Interviewer: Which surface of the target, a bacterial periplasmic divalent cation tolerance protein, does this antibody Fv cover?

The target is MPAEQYMVYCTCPDETVAREVAGNLVERRLAACVNIVPGLTSVFFWEGEAQAEPEVLLLIKTSASAYPALEQAILELHPYELPEIVGVPLEKGLPGFLHWIHMETRGEAQDDDTEEDASDPHTR

The starting antibody, numbered sequentially along each chain, is VH: QVQLVQSGAEVKKPGASVKVSCKASGYGVSNAIINWVRQAPGQGLEWMGEIRLINGKTYYDEKFQGRVTMTRDTSISTAYMELSRLRSDDTAVYYCARIGLPHDPSLAYWGQGTTVTVSS VL: DIQMTQSPSFLSASVGDRVTITCRASQSISNYLAWYQQKPEKAPKRLIYKASRLASGVPSRFSGSGSGTEFTLTISSLQPEDFATYYCQQYYNLPLTFGQGTKLEIK

The two are predicted to dock like this:
């Protein structure tokens, strides 16, 4: 069975970019929650030399259905050509938390069918 | 290696349009972010805008908004900059430049430049 | 828009001299500053990025320093091939903006 929820890792050059990306994703309902983790050092080879760069890690909780739009939103905001955006399926988790991720990432301000119903889906 | 090759010099009359091409090659080219920078004779560098090749997203400097269009053809890894309603003060060398990888968006790689002359 | 101001606009120096060019930003740009060298009729070449990091293939006599609003490019021992115009450029925010340039002449 393909996973319904994902943890997406994304690295940012600093906290300013991280906060902008995280805020945008949550406000657009592309992520249920984003942890902003400072203190990251990225080590990699570039142009024949080992590099070490201070960065910030985003831990992004999202759904499979929101992921394509989430990736595009990051590409719109992120200063790198090839930002790190890597998803890991959430195979196990507290069921209420996984359900919350699903409910919060049903797209930008979309309701399941409440426009024909007097209720607002966000009150559930 | 990373390389940017631009189209040849253009001579245009006022009111016309010019479309300059920038063919990118090398590592990671499908993800390239191509910037356009111009330089009038004897003057400094002026940023015009950028385009991300993978999705075509553009950002333009406000002074060119409405006159500049940046596009791409991903099948040949080529970016285009079109400037319309040309004036004599659009005479310049037009450069494309690619940001560096992987953790730095400064302008690491530059094309050879395309001279555009606008005269009647 | 972030305005970048270089000084001096022109600089004349002898081979072997230590040369310093300064760049001031109208607001903080952290360390998102690059320096470019441009020789006549050629495209700019990146020398320094992130204020202080030497680009690949650039001689070690070039160095950069600063953060926030004040930045410097230093050439520790000027060589004849360093005759060029030098530009600083911020890449903290769009639109990207350049300093007006510093023309370095060798005496």
């Amino acid at each position: 069975m393909p996973a319904e929820q994902y943890m997406v890792y994304c690295t940012c050059p600093d906290e300013t970019v991280a906060r902008e990306v995280a805020g945008n994703l949550v406000e657009r309902r592309l992520a249920a929650c984003v942890n902003i983790v400072p203190g990251l050092t990225s080590v990699f080879f570039w142009e024949g030399e080992a590099q070490a760069e201070p960065e910030v890690l985003l831990l992004i909780k999202t759904s499979a259905s929101a992921y394509p739009a989430l990736e595009q939103a990051i590409l719109e905001l992120h200063p790198y050509e090839l930002p790190e955006i890597v998803g890991v399926p959430l195979e196990k988790g507290l069921p209420g938390f996984l359900h919350w991720i699903h409910m919060e990432t049903r797209g930008e301000a979309q309701d399941d069918d409440t426009e024909e119903d007097a209720s607002d889906p966000h009150t559930r | 290696q990373v390389q940017l090759v631009q189209s040849g010099a253009e001579v245009k009359k006022p009111g016309a349009s010019v479309k300059v091409s920038c063919k990118a090659s090398g590592y990671g080219v499908s993800n390239a972010i191509i910037n356009w920078v111009r330089q009038a004779p004897g003057q400094g560098l002026e940023w015009m805008g950028e385009i991300r090749l993978i999705n075509g997203k553009t950002y333009y400097d406000e002074k060119f908004q409405g006159r500049v269009t940046m596009t791409r053809d991903t099948s040949i890894s080529t970016a285009y900059m079109e400037l319309s309603r040309l004036r004599s003060d659009d005479t310049a060398v037009y450069y494309c430049a690619r940001i560096g990888l992987p953790h730095d968006p400064s302008l690491a790689y530059w094309g050879q430049g395309t001279t555009v002359t606008v005269s009647s | 828009d972030i305005q970048m101001t270089q000084s001096p606009s022109f600089l004349s120096a002898s081979v072997g001299d230590r040369v310093t060019i300064t760049c001031r930003a109208s607001q903080s740009i952290s360390n998102y500053l690059a320096w470019y060298q441009q020789k006549p009729e050629k495209a700019p070449k990146r020398l320094i990025y992130k204020a202080s990091r030497l680009a690949s293939g650039v001689p070690s006599r070039f160095s950069g320093s600063g953060s926030g609003t004040e930045f410097t490019l230093t050439i520790s021992s000027l060589q004849p091939e360093d005759f060029a115009t030098y530009y600083c450029q911020q890449y903290y925010n769009l639109p990207l903006t350049f300093g007006q340039g510093t023309k370095l002449e060798i005496k």

Designer: A patch made mostly of strands and loops, mixing acidic D14, E47, E53, E55 and E81 with aromatic F44, W46 and Y80. All structures and binding effects here come from computation, not measurement.

Interviewer: Would heavy-chain R to Y at position 52 and I to Y at 99, with light-chain S to K at 56, change binding?

Designer: Yes, predicted binding is far weaker. Heavy-chain R52 originally hydrogen-bonds to the target backbone at L75, H78, Y80 and E81. Losing that network could matter, but the mutant cannot be placed reliably.

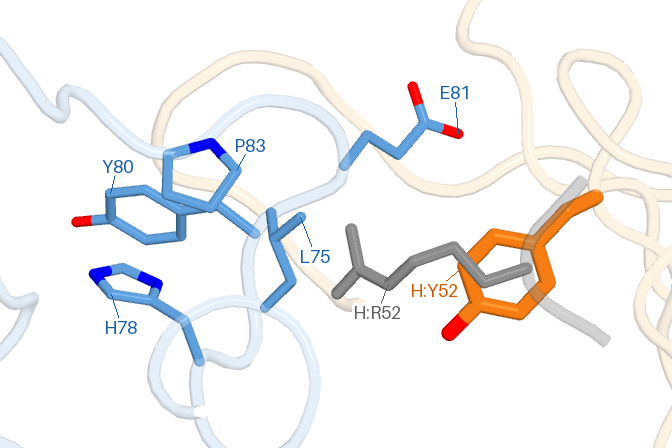
Heavy-chain R to Y at position 52, old side chain gray and new orange, with target L75, H78, Y80 and E81 blue. Dashes in these pictures mark polar contacts in a single prediction; some don't hold up in repeat predictions, and the text doesn't count them.

Interviewer: Do heavy-chain D to I at position 104, P to W at 105 and Y to M at 109 hold the target more firmly?

Designer: No, less firmly in the prediction. They remove heavy-chain P105's contact with target P79 and heavy-chain Y109's hydrogen bond to target E47. Where the replacements sit is uncertain.

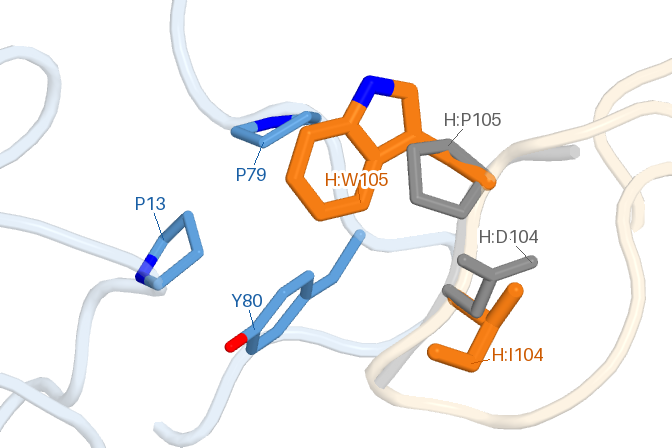
Heavy-chain P to W at position 105 and D to I at 104, with target P13, P79 and Y80.

Interviewer: Do heavy-chain A to N at position 32 and H to L at 103, with light-chain R to I at 53, leave binding intact?

Designer: No, modelled binding suffers badly, with no dependable pose. Hydrocarbon side chains cannot replace heavy-chain H103's hydrogen bond to target E55 or light-chain R53's salt bridge to target E53.

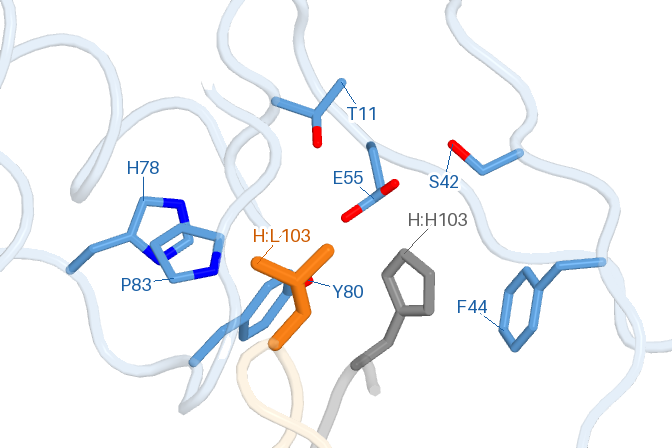
Heavy-chain H to L at position 103, overlaid on the earlier pose, with target F44, E55 and Y80.

Interviewer: What follows from heavy-chain I to H at position 33, L to H at 101 and H to E at 103?

Designer: Decline, predicted to be steep. The pose is unresolved, but glutamate may repel target E55, while the histidines replace hydrophobic contacts with target E81 and W46.

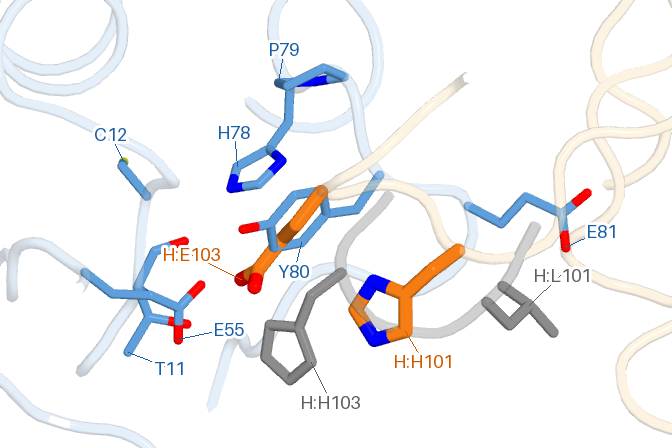
Heavy-chain H to E at position 103 and L to H at 101, overlaid on the earlier pose, with target E55, Y80 and E81.

Interviewer: Assume heavy-chain R to S at position 98 and D to T at 104, with light-chain Y to F at 32. Does binding drop?

Designer: Yes, it is predicted to drop sharply. No clear pose emerges, but serine cannot keep the salt bridge to target E81, and phenylalanine lacks the hydroxyl for bonding to target D14.

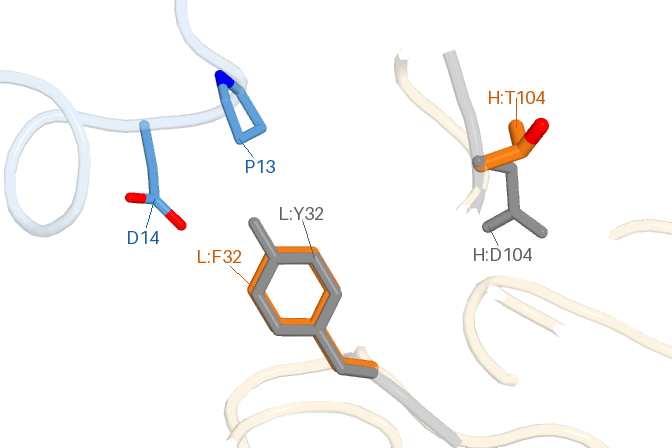
Light-chain Y to F at position 32 and heavy-chain D to T at 104, overlaid on the earlier pose, with target P13 and D14.

Interviewer: Do heavy-chain A to L at position 32, N to H at 55 and I to E at 99 improve recognition?

Designer: No, computed recognition worsens. Heavy-chain I99 rests against target E81, so an acid there may be repelled, though the mutant's placement is uncertain. The starting design still stands.

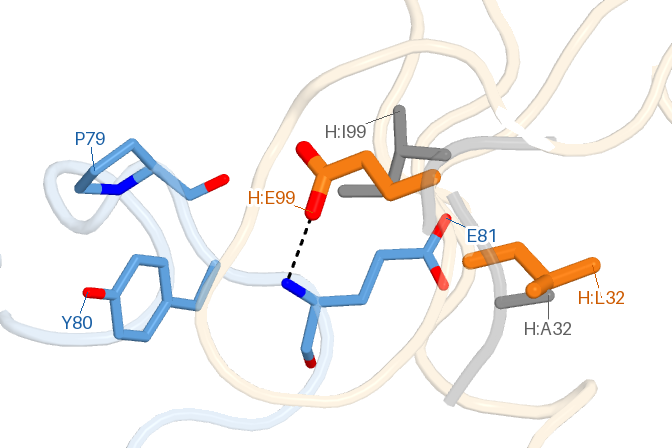
Heavy-chain I to E at position 99 and A to L at 32, with target P79, Y80 and E81.

Interviewer: Would heavy-chain H to R at position 103 alone change binding?

Designer: Yes, predicted binding is far stronger. This CDR-H3 residue still lies against target F44 and Y80, but its hydrogen bond to E55 becomes salt bridges to E55 and E84. Arginine's reach and positive charge probably suit the paired acids. Heavy-chain N31 also gains contact with target E81. This becomes the best design so far.

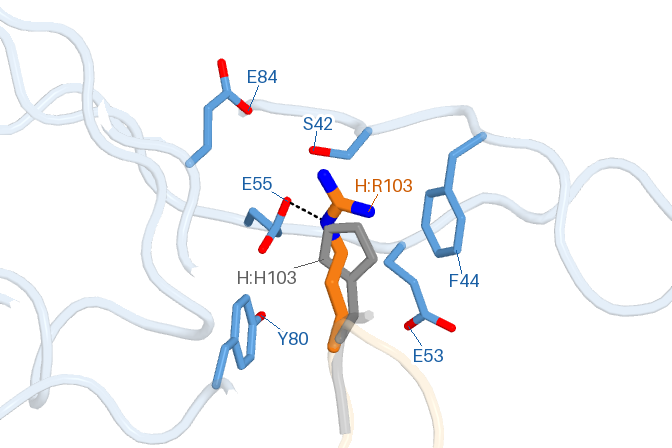
Heavy-chain H to R at position 103, with target F44, E55, Y80 and E84.

Interviewer: From there, does heavy-chain R to K at position 52 hold the target more firmly?

Designer: No, less firmly, as modelled. In CDR-H2, lysine bonds to the target backbone at L75, E76 and H78, but misses Y80 and E81. Heavy-chain Y27 and Y59 also lose contacts. Charge alone apparently cannot replace arginine's branched array of hydrogen-bond donors.

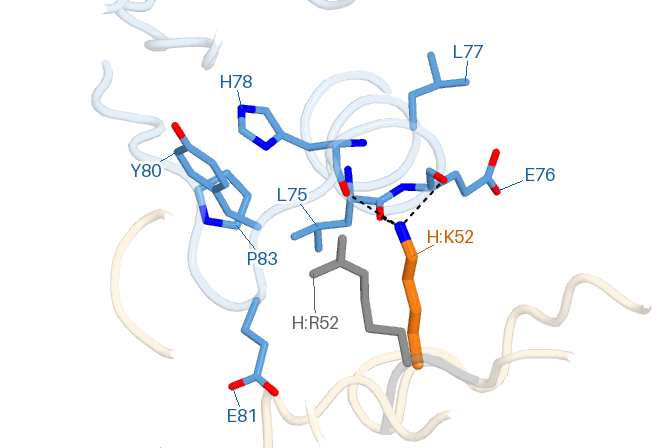
Heavy-chain R to K at position 52, with target L75, E76, H78, Y80 and E81.

Interviewer: Do heavy-chain R to F at position 52 and R to N at 103, with light-chain K to F at 50, leave binding intact?

Designer: No, they severely impair predicted binding. There is no trustworthy pose, but they remove the backbone-binding arginine and the charges paired with target E55, E84 and E53.

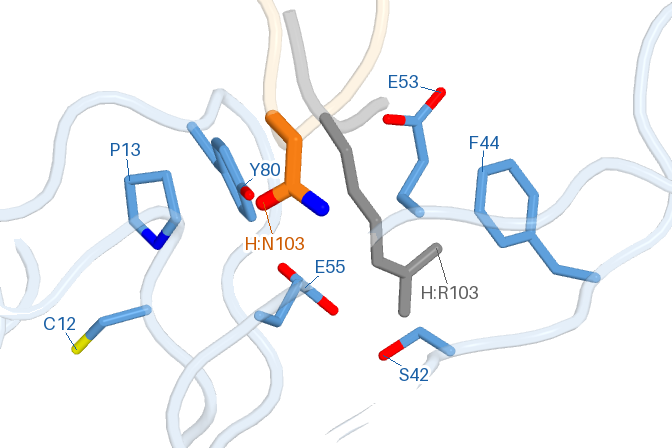
Heavy-chain R to N at position 103, overlaid on the earlier pose, with target F44, E53, E55 and Y80.

Interviewer: Give me a verdict on heavy-chain R to W at position 98, R to Y at 103 and Y to F at 109.

Designer: Decline, a large one by prediction. The geometry is uncertain, but neutral rings cannot reproduce the arginines' salt bridges to target E81, E55 and E84.

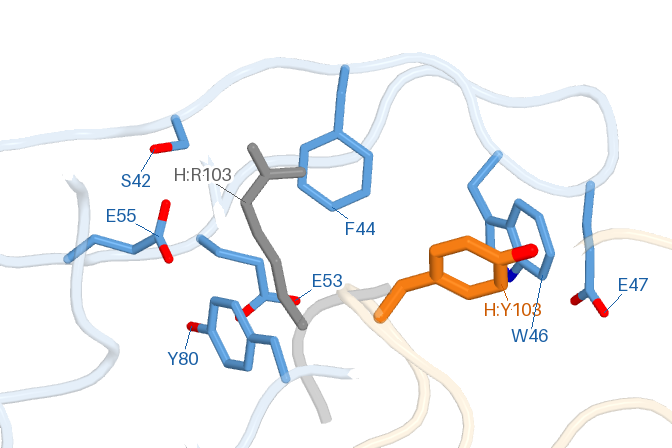
Heavy-chain R to Y at position 103, overlaid on the earlier pose, with target F44, E55 and Y80.

Interviewer: Assume heavy-chain I to M at position 99, L to V at 101 and R to M at 103. Does binding drop?

Designer: Yes, it is predicted to drop. Heavy-chain M103 still touches target F44 and Y80 but forms no salt bridges, suggesting packing alone is insufficient. The valine also contacts target E81 instead of W46, so the cause may be shared.

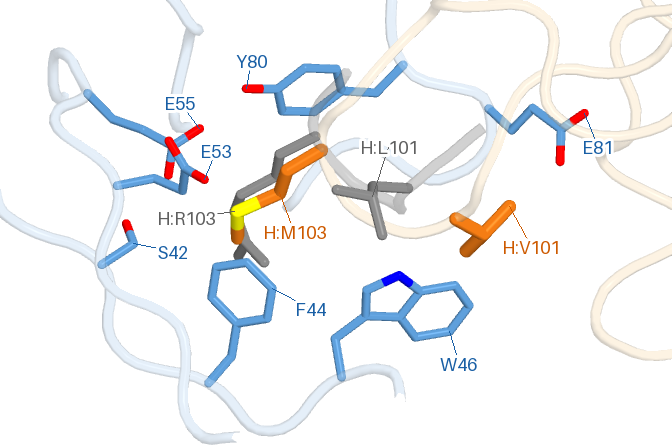
Heavy-chain R to M at position 103 and L to V at 101, with target F44, W46, E55, Y80 and E81.

Interviewer: Do heavy-chain L to P at position 101, P to I at 102 and P to I at 105 improve recognition?

Designer: Yes, modelled recognition improves. Position 101 keeps target W46, 102 adds target F44 to W46, and 105 adds target Y80 to P79. Heavy-chain Y109 also regains its hydrogen bond to target E47. Fuller hydrophobic coverage of the rings may explain the gain, and all three substitutions carry forward.

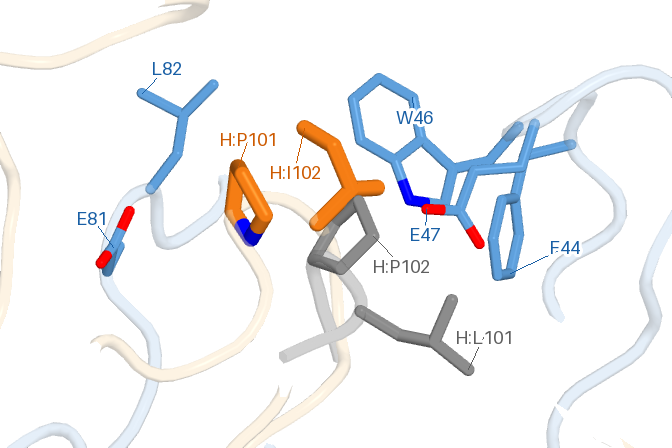
Heavy-chain P to I at position 102 and L to P at 101, with target F44 and W46.

Interviewer: Would heavy-chain N to Y at position 31, with light-chain Y to H at 49 and L to K at 94, change binding?

Designer: Yes, it is predicted to strengthen. The larger CDR-H1 side chain keeps target E81 and reaches L82. Neither new light-chain residue touches the target consistently, so contacts cannot explain their share. All three join the best design so far.

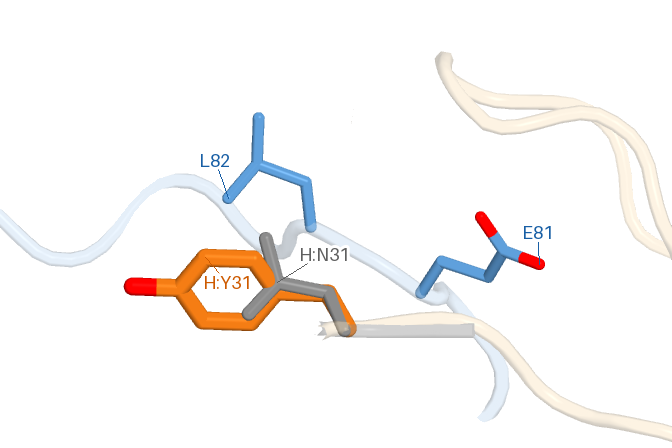
Heavy-chain N to Y at position 31, with target E81 and L82.

Interviewer: Does heavy-chain I to L at position 99 leave binding intact?

Designer: Yes, essentially untouched in the prediction. These similarly sized hydrophobic residues both rest against target E81. Isoleucine stays.

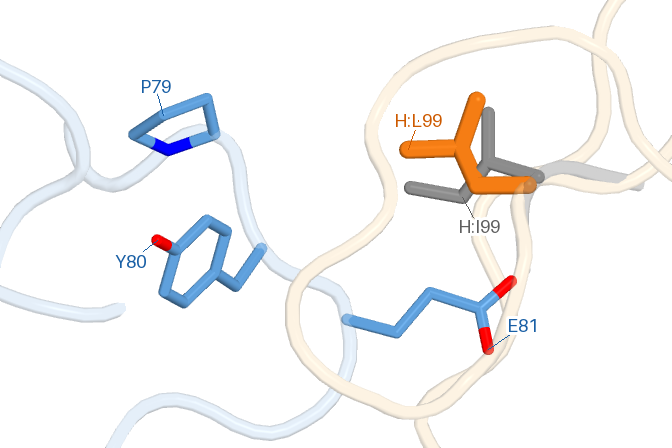
Heavy-chain I to L at position 99, with target P79, Y80 and E81.

Interviewer: Which word describes heavy-chain A to H at position 32, K to V at 57 and I to Q at 99?

Designer: Decline, computed to be large. Glutamine adds a hydrogen bond to the backbone of target P79, but heavy-chain Y27, Y31 and Y109 lose contacts with target W46, E81 and E47, respectively. Those losses may outweigh the new bond.

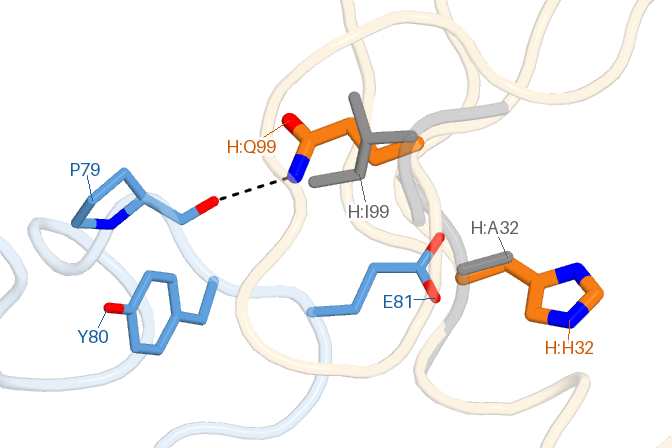
Heavy-chain I to Q at position 99 and A to H at 32, with target P79, Y80 and E81.

Interviewer: Assume heavy-chain Y to W at position 31, A to Q at 32 and R to Y at 103. Does binding drop?

Designer: Yes, it is predicted to fall steeply. Tryptophan keeps target E81 and L82, and glutamine leans on E81. Heavy-chain Y103, however, meets the acids without salt bridges, plausibly a major cost, and heavy-chain R98 and Y109 lose contacts too.

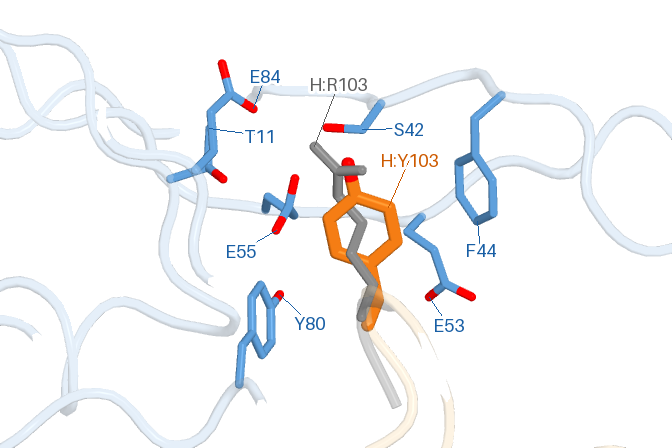
Heavy-chain R to Y at position 103, with target F44, E53, E55, Y80 and E84.

Interviewer: Which design is best overall?

Designer: The one carrying heavy-chain Y31, P101, I102, R103 and I105 with light-chain H49 and K94. It is predicted to bind far better than the start.

Its sequence is VH: QVQLVQSGAEVKKPGASVKVSCKASGYGVSYAIINWVRQAPGQGLEWMGEIRLINGKTYYDEKFQGRVTMTRDTSISTAYMELSRLRSDDTAVYYCARIGPIRDISLAYWGQGTTVTVSS VL: DIQMTQSPSFLSASVGDRVTITCRASQSISNYLAWYQQKPEKAPKRLIHKASRLASGVPSRFSGSGSGTEFTLTISSLQPEDFATYYCQQYYNKPLTFGQGTKLEIK

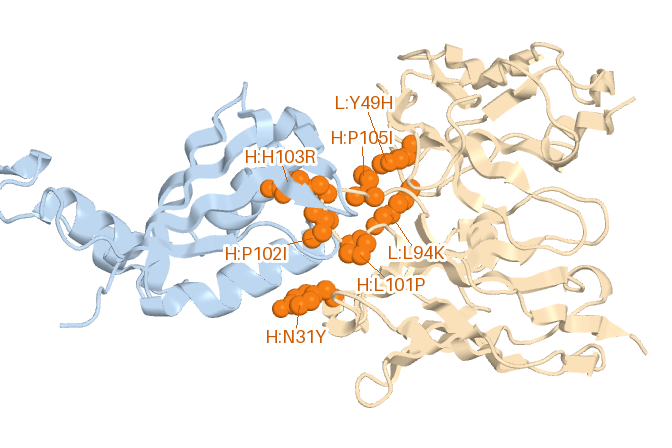
The final complex, target pale blue and antibody pale orange, with side chains that differ from the start as orange spheres.

Interviewer: What does this target want from a binder?

Designer: The predictions most clearly favor two heavy-chain arginines: R103 for target E55 and E84, and R52 for the target backbone between L75 and E81. Single substitutions support both.

Evidence from combined substitutions favors keeping heavy-chain R98 beside target E81 and light-chain K50 and R53 beside target E53. It also favors hydrophobic heavy-chain residues at 101, 102 and 105 over target F44, W46 and Y80, and tyrosine at heavy-chain 31. Heavy-chain 99 accepts isoleucine or leucine.

Avoid trading the positive charges for neutral or acidic side chains. Be cautious about enlarging heavy-chain A32 as well: every mutant doing so has weaker predicted binding, though none isolates that substitution.